Designing a minibinder against rice germin-like protein 1-1

The target is the cupin type-1 domain of germin-like protein 1-1 from Oryza sativa subsp. japonica.

Target sequence: AGLKNPGNTNNPAGSNVTAANVQSFPGVNTLGVSMARIDYAPGGQNPPHTHPRATEIIFVLEGVLEVGFITTANKLFTKTVTAGEVFVFPRGLVHFQQNRGHGPAAVIAAFNSQLQGTQAIAATLFAAAPPVPSDVLAKAFRVDVPQVD

Starting binder sequence: GEEEEEEEEEEEDKELQALIKALVQLILDLLQNDGGFDEIKVIPLKDPDDPDDIKEKFSKFLFKNLDDYKDVIDVEYDEDEDEIIIRVIKKKN

Structure prediction before any mutation:
């Protein structure tokens, strides 16, 4: 059910994650996996995030997506993927998807854990409660982020 | 040390194999259900500088798991596009 129907993408990110009922795929359930459908409006993004406890695969159902992940050596891998293509995001690595196309995009995502976790990079750093101390963030970003060029 | 590194590698291999089994089930479901796909293309992980050689492990585990279904699927590696292409075998007779 959740894998066939688009989710509502009317939000600031332009994307939506709909958890799937793993009972619809009995072989997948015995493997300790979970599944979701992700929808992307034109211009929509699943912003940089990580799944600390799982590797994620996506299968593109519709549209065109730019996808990528960043290795522990700070190397970025990106690819443009279209319907019928599968891409893999290794466990724990920061990754994202961006719909740069003119129409909607959608994927089926699968995780090799039912407790994969999700940490959005921006929300984790800037919207944590209680807040991360400002001096911690200021030092980190002045050292690791170029100033205005 | 050495014992911890071997244990960590075995755990990573188990996790990758579980994901690949899930991927194979997803592929079979999409090809067999009315999802509108005649073929599925898997883009292998690319990290030629990764000392763990994860692209080679990914491809090896994927082909190993797909071999269990060789009577129902055909698997091709396209060297020019660096893609693994999976199609349902249409049997005549």
């Amino acid at each position: 059910a959740g894998l066939k129907n688009p989710g509502n993408t009317n939000n600031p990110a332009g994307s939506n994650v709909t958890a799937a009922n793993v009972q619809s795929f009995p072989g997948v359930n015995t493997l300790g996996v979970s599944m979701a459908r992700i929808d992307y409006a034109p211009g929509g993004q699943n912003p940089p995030h990580t799944h600390p406890r799982a590797t994620e695969i996506i299968f593109v159902l519709e549209g065109v997506l730019e996808v990528g992940f960043i290795t522990t050596a700070n190397k970025l891998f990106t690819k443009t993927v279209t319907a019928g293509e599968v891409f893999v995001f290794p466990r724990g690595l920061v990754h994202f998807q961006q719909n740069r196309g003119h129409g909607p995009a959608a994927v089926i995502a699968a995780f090799n854990s039912q407790l994969q976790g999700t940490q959005a990079i921006a929300a984790t750093l800037f919207a944590a409660a209680p807040p991360v101390p400002s001096d911690v963030l200021a030092k980190a970003f002045r050292v690791d982020v170029p100033q205005v060029d | 040390g050495e014992e911890e590194e071997e244990e960590e590698e075995e755990e990573e291999d188990k996790e990758l194999q579980a994901l690949i089994k899930a991927l194979v089930q997803l592929i079979l479901d999409l090809l067999q259900n009315d999802g509108g796909f005649d073929e599925i293309k898997v883009i292998p992980l690319k990290d030629p500088d990764d000392p763990d050689d994860i692209k080679e492990k990914f491809s090896k585990f994927l082909f190993k798991n797909l071999d269990d279904y060789k009577d129902v699927i055909d698997v091709e590696y396209d060297e020019d596009e660096d893609e693994i292409i999976i199609r349902v075998i249409k049997k005549k007779n």

All structures and effects on binding described here come from computation, and none has been measured.

1. The first candidate makes F37L in a loop of the starting design, our initial reference. That design has no reliable placement on the target, so F37 has no assignable partners. Predicted affinity is lower with leucine. The candidate cannot be placed reliably either, which leaves no contacts to explain the preference for the aromatic ring.

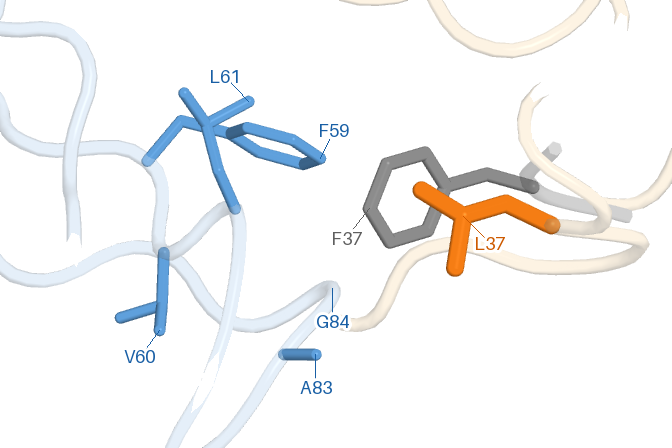
F37L near target F59, L61 and G84, with the old side chain in gray, the new one in orange and target residues in blue. Only one of the repeated predictions is pictured each time, with dashes for its possible hydrogen bonds; only those that persist from model to model count as bonds in the text.

2. F37S replaces the same phenylalanine, its partners still unknown, with a small polar residue. This is expected to reduce affinity. The binding mode stays uncertain, but with both leucine and serine falling short, I suspect the position benefits from a large aromatic side chain.

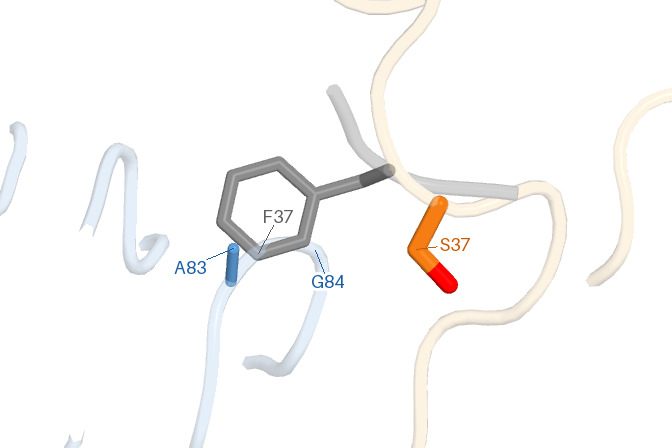
F37S near target A83 and G84, with the old binder superimposed on the new pose.

3. V42Y puts a bulky aromatic residue on the binder's first strand, where the valine has no trustworthy contacts. The candidate has lower predicted affinity. Its position on the target is unresolved too, so whether tyrosine crowds the interface or the binder's own fold is open.

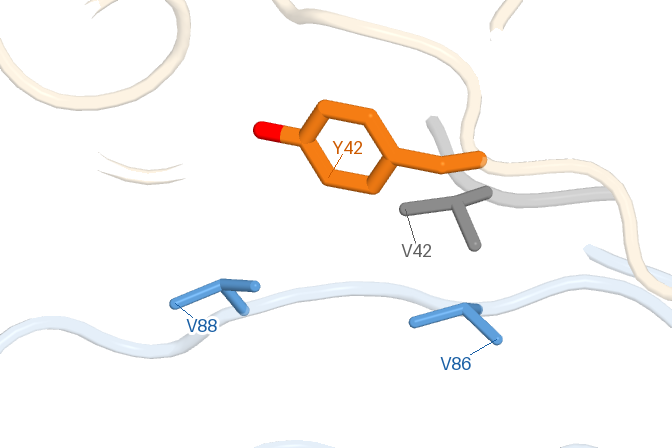
V42Y with target V86 and V88.

4. L23P in the first helix comes with K41M in the first strand, and neither original residue has defined partners. Together they are expected to reduce affinity. No dependable complex emerges. Proline lacks the amide hydrogen that a helix needs, making it the natural suspect, although the mutations are not tested separately.

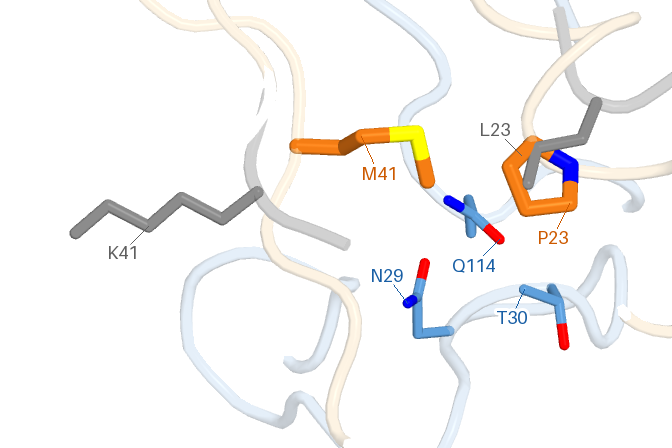
K41M and L23P with target N29, T30 and Q114, the old binder overlaid on the new pose.

5. V42S returns to the strand valine, whose contacts remain undefined. Predicted affinity falls, and the placement is again unreliable. Since tyrosine also loses here, a plausible reading is that the site suits a compact, hydrophobic, beta-branched residue, a type that favors strands.

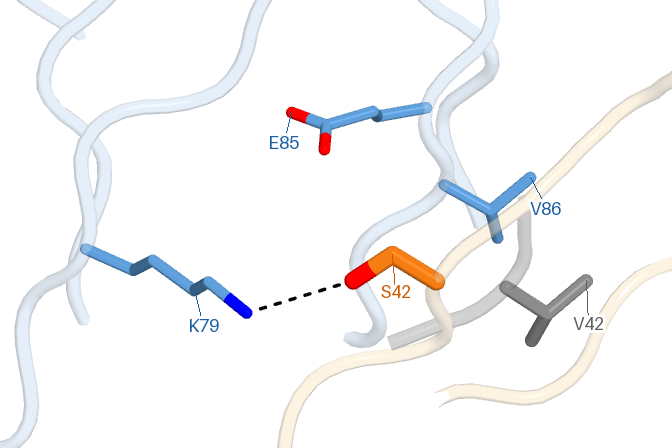
V42S with target K79, E85 and V86.

6. Two conservative mutations, I40V in the first strand and K46R in the following loop, alter residues with no established contacts. Predicted affinity is higher, and this candidate becomes the reference. The binder now has a credible placement, with V40 against target F59 and R46 just grazing target F69. The shorter valine may let the strand settle onto the target's hydrophobic sheet, but either mutation could be responsible.

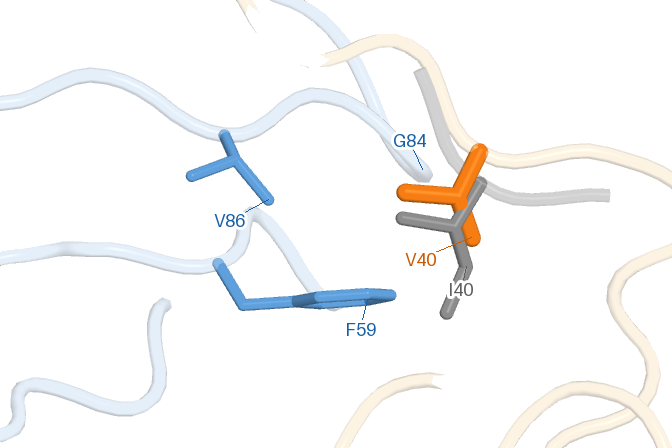
I40V with target F59, G84 and V86.

7. F37T and L45F change two binder loop residues. In the reference, F37 rests on target F59, L61, A83 and G84, while L45 lies against target V88 and P90. The pair is expected to reduce affinity sharply. The binder no longer has a well-defined position. Losing the ring at 37 probably hurts, as it does with leucine and serine, and extra bulk at 45 may add to the cost.

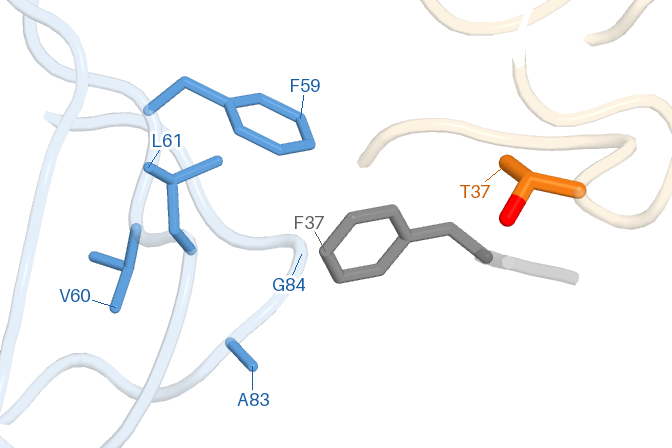
F37T with target F59, V60, L61, A83 and G84.

8. E12F and R46V replace two charged binder residues with hydrophobic ones. E12, in the first helix, only brushes target R91, and loop residue R46 is similarly marginal at target F69. Predicted affinity rises, so both mutations enter the reference. V46 now sits against target F77, F12 finds no lasting partner, and binder A22 loses its packing with target V33. Valine meeting an aromatic face is the more visible explanation, though its effect is not isolated.

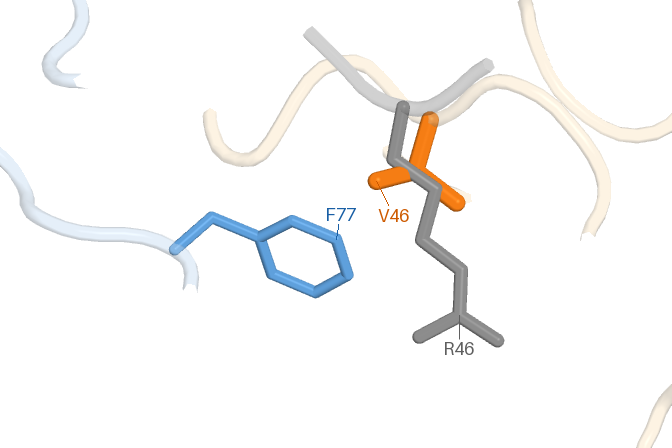
R46V beside target F77.

9. P48L removes a loop proline that lies against target T71 and K75. The mutation is expected to reduce affinity. Leucine reaches target F69 instead, while binder A22 picks up target V33 and binder I43 picks up target E85. These additions apparently do not compensate, perhaps because proline's rigidity holds the loop in a useful shape.

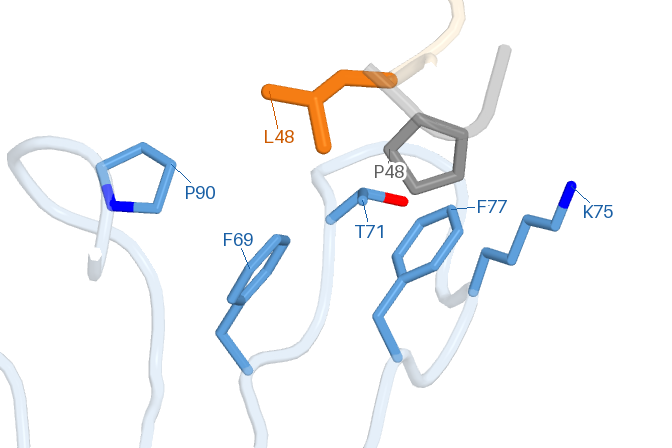
P48L with target F69, T71, K75 and F77.

10. L23F and D29L both fall in the first helix, where L23 contacts target I57 and V86, and D29 contacts target F25. Predicted affinity is lower. F23 keeps the leucine's partners and adds target I58 and F59, and L29 stays on target F25. Further contacts appear elsewhere, although binder P48 leaves target T71. The larger ring may shift the helix unfavorably, or the polar aspartate may be missed; more contact does not guarantee a better fit.

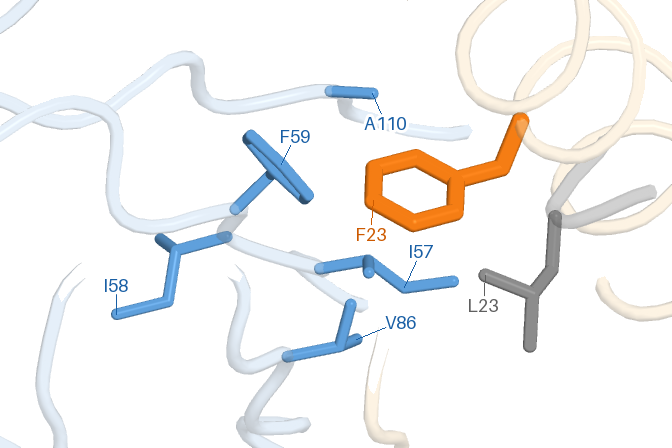
L23F with target I57, I58, F59 and V86.

11. D49L makes a loop position hydrophobic where the aspartate only skims target A73. Predicted affinity drops steeply, and the binder can no longer be placed with confidence. So slight a contact does not explain this. Aspartate often stabilizes turns by hydrogen bonding to nearby backbone, and it may do that here.

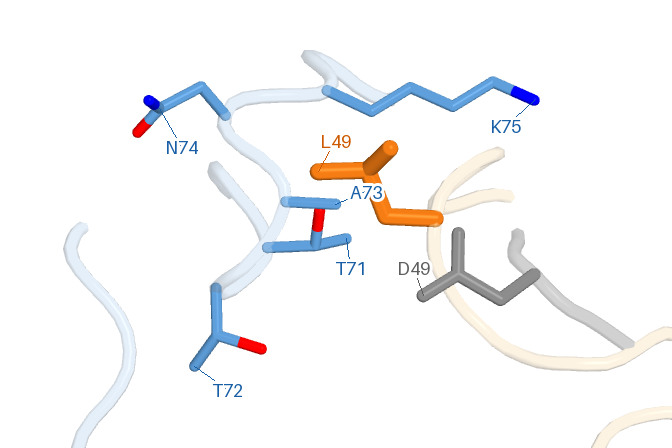
D49L near target T71, A73 and K75, with the variant superimposed on the earlier design's pose.

12. I54T puts a smaller, more polar residue in the second helix, where isoleucine has no persistent target contact. It is expected to enhance affinity and is carried forward. Threonine makes no stable contact either, but binder L26 now meets target V28, and binder D29 hydrogen bonds to that valine's backbone. Binder F37 gives up target A83. The benefit looks indirect, possibly through an adjustment in how the first helix sits.

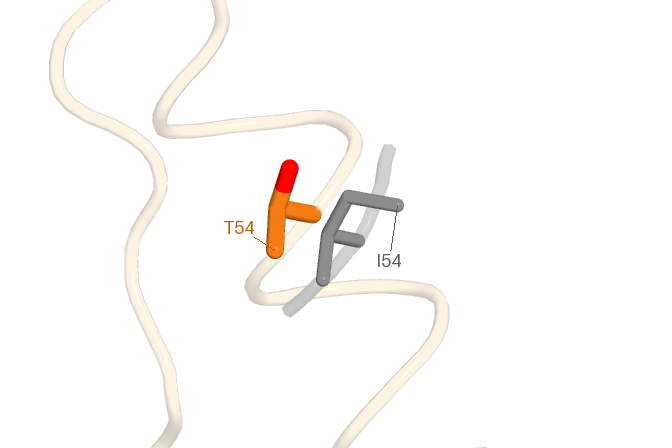
I54T, with no target residue near enough to be drawn.

13. E15Q neutralizes a first-helix glutamate that forms a salt bridge with target R91, and E83D shortens a third-strand glutamate lying near the like charge of target E85. This candidate's predicted affinity is lower. Q15 contacts target N112, including through a backbone hydrogen bond, while D83 remains near target E85. Binder Q25 and L26 lose target V28, and Q25 also loses target L31, despite gains at binder L19 and A22. The likely problem is giving up a salt bridge and some packing without relieving the repulsion.

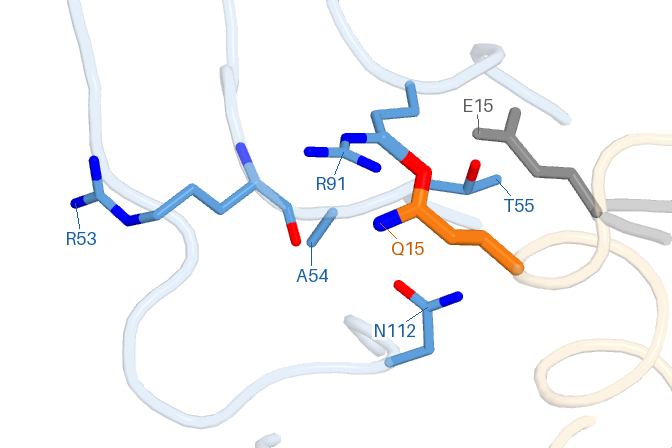
E15Q with target T55, R91 and N112.

14. A22V enlarges a first-helix alanine that scarcely reaches target V28, L31 and I57. Predicted affinity is higher, and valine joins the reference. It packs against target L31, I57 and N112, and binder D29 gains contact with target P26. The added methyl groups seem to fill a mostly hydrophobic gap, enough to outweigh valine's weaker preference for helices.

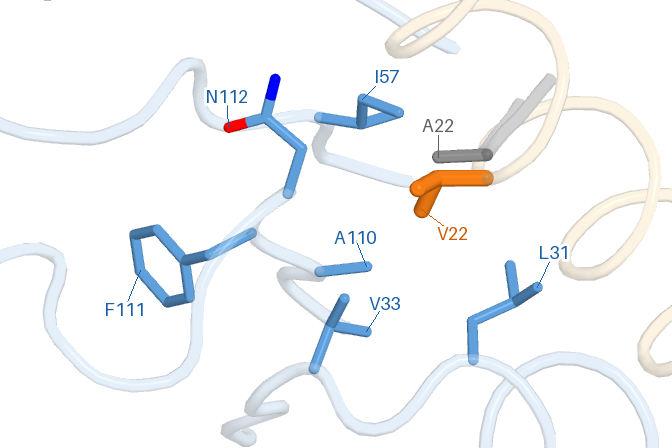
A22V with target L31, V33, I57 and N112.

15. L26M changes a helix leucine resting on target F25 and V28, and N33V changes a loop asparagine at the fringe of target S24. The combination is expected to reduce affinity greatly. M26 turns to target M35 and I57, and V33 has no consistent partner. Binder Q25 loses target G27 and V28, and binder D29 loses target P26. Methionine may draw the helix away from this stretch of the target, though valine could also strain a loop suited to asparagine.

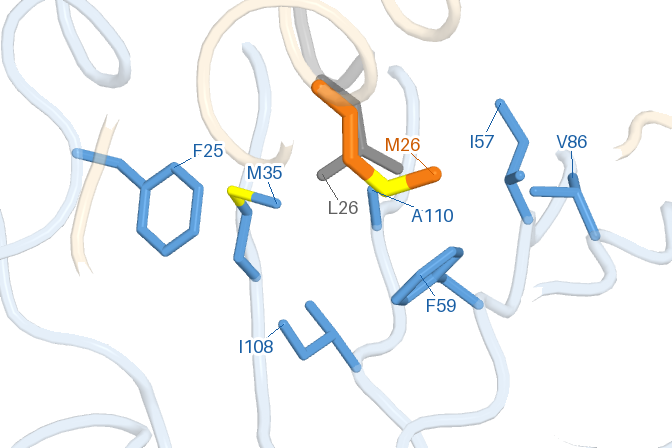
L26M with target F25, M35, I57 and F59.

16. E39S removes a charge from the first strand, where glutamate makes only glancing contact with target G84. Predicted affinity is essentially unchanged, and the reference keeps E39. Serine is just as peripheral to target G84, suggesting that this side chain contributes little to the interface.

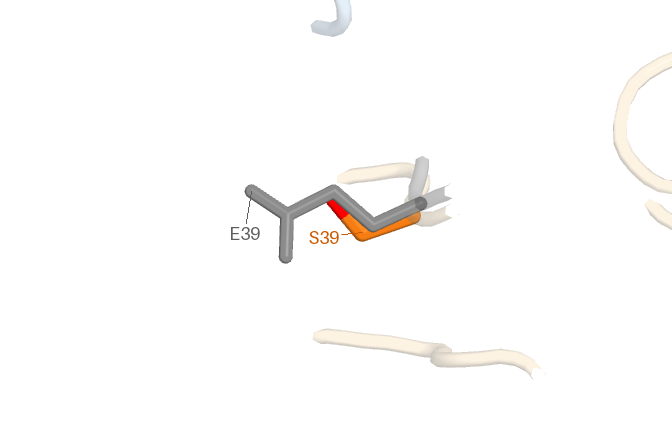
E39S, with no target residue within drawing distance.

17. D29W accompanies K41R. Helix residue D29 lies against target F25, P26 and G27 and hydrogen bonds to the backbone of target G27 and V28. Strand residue K41 pairs its backbone with target G84 and V86 and touches target E85. Predicted affinity goes down. R41 preserves the lysine's interactions, whereas W29 packs with target L3, F25 and I108 without the hydrogen bonds, and binder Q25, L26 and L30 each lose packing. That points toward tryptophan as the cause, consistent with the earlier candidate containing D29L, although neither tests position 29 alone.

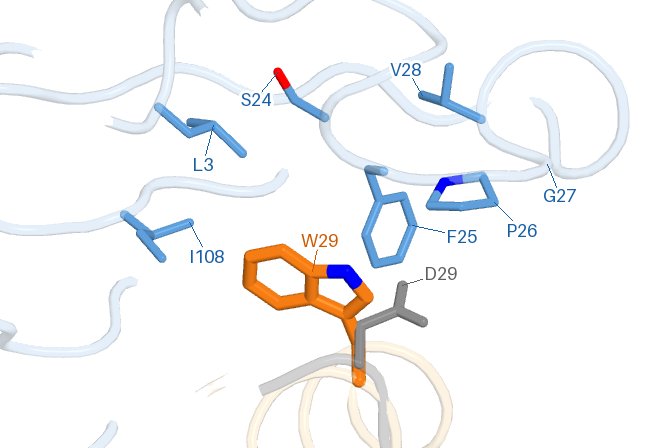
D29W with target L3, F25, G27, V28 and I108.

18. L30F enlarges a first-helix leucine that touches target F25 and F59. It is expected to reduce affinity. Phenylalanine retains both partners and adds target I108, but binder V22 loses target N112, and binder D29 loses both target P26 and its hydrogen bond to target V28. The ring probably wedges the helix away from its neighboring contacts.

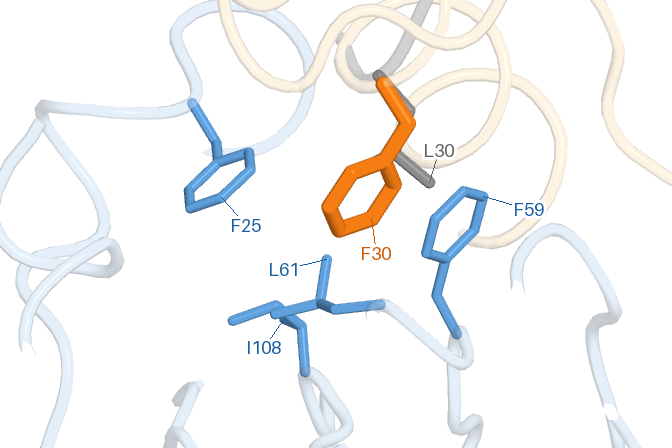
L30F with target F25, F59, L61 and I108.

The best design is candidate 14, which carries E12F, A22V, I40V, K46V and I54T relative to the start. Its predicted affinity is far higher than the starting design's, and its interface is modelled with confidence.

Final binder sequence: GEEEEEEEEEEFDKELQALIKVLVQLILDLLQNDGGFDEVKVIPLVDPDDPDDTKEKFSKFLFKNLDDYKDVIDVEYDEDEDEIIIRVIKKKN

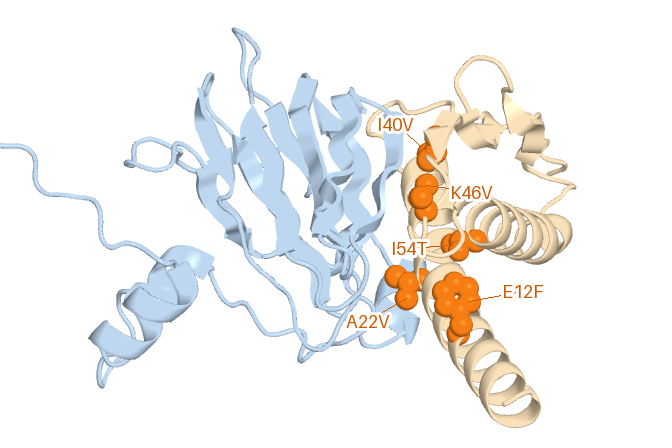
The final complex, with the target in pale blue, the binder in pale orange and side chains that differ from the start as orange spheres.

The predictions favor a binder that covers the target's hydrophobic sheet with a helix and pairs a strand along its edge. The helix needs moderately sized aliphatic residues: binder L19, V22 and L23 around target I57, L26 on target F25 and V28, and L30 on target F25 and F59. Binder Q25 packs alongside, and aspartate at binder position 29 appears well suited to hydrogen bond with the backbone of target G27 and V28.

Along the edge, binder K41 and I43 make backbone hydrogen bonds to target V86, with K41 also reaching target G84. Compact valines at binder positions 40 and 42 meet target F59 and V86, respectively. In the flanking loops, the favored arrangement has an aromatic F37 on target F59 and L61, L45 on target V88 and P90, V46 on target F77, and P48 on target T71 and F77.

The predictions argue against losing the ring at binder position 37, putting tyrosine or serine at 42, adding an aromatic at 30, or replacing P48 or D49 with leucine. Paired mutations suggest, less firmly, keeping binder E15 for its salt bridge to target R91 and leaving binder L23, L26 and D29 alone. Added bulk is expected to help where it fills a gap, as at 22, and to hurt where it displaces neighboring packing and hydrogen bonds.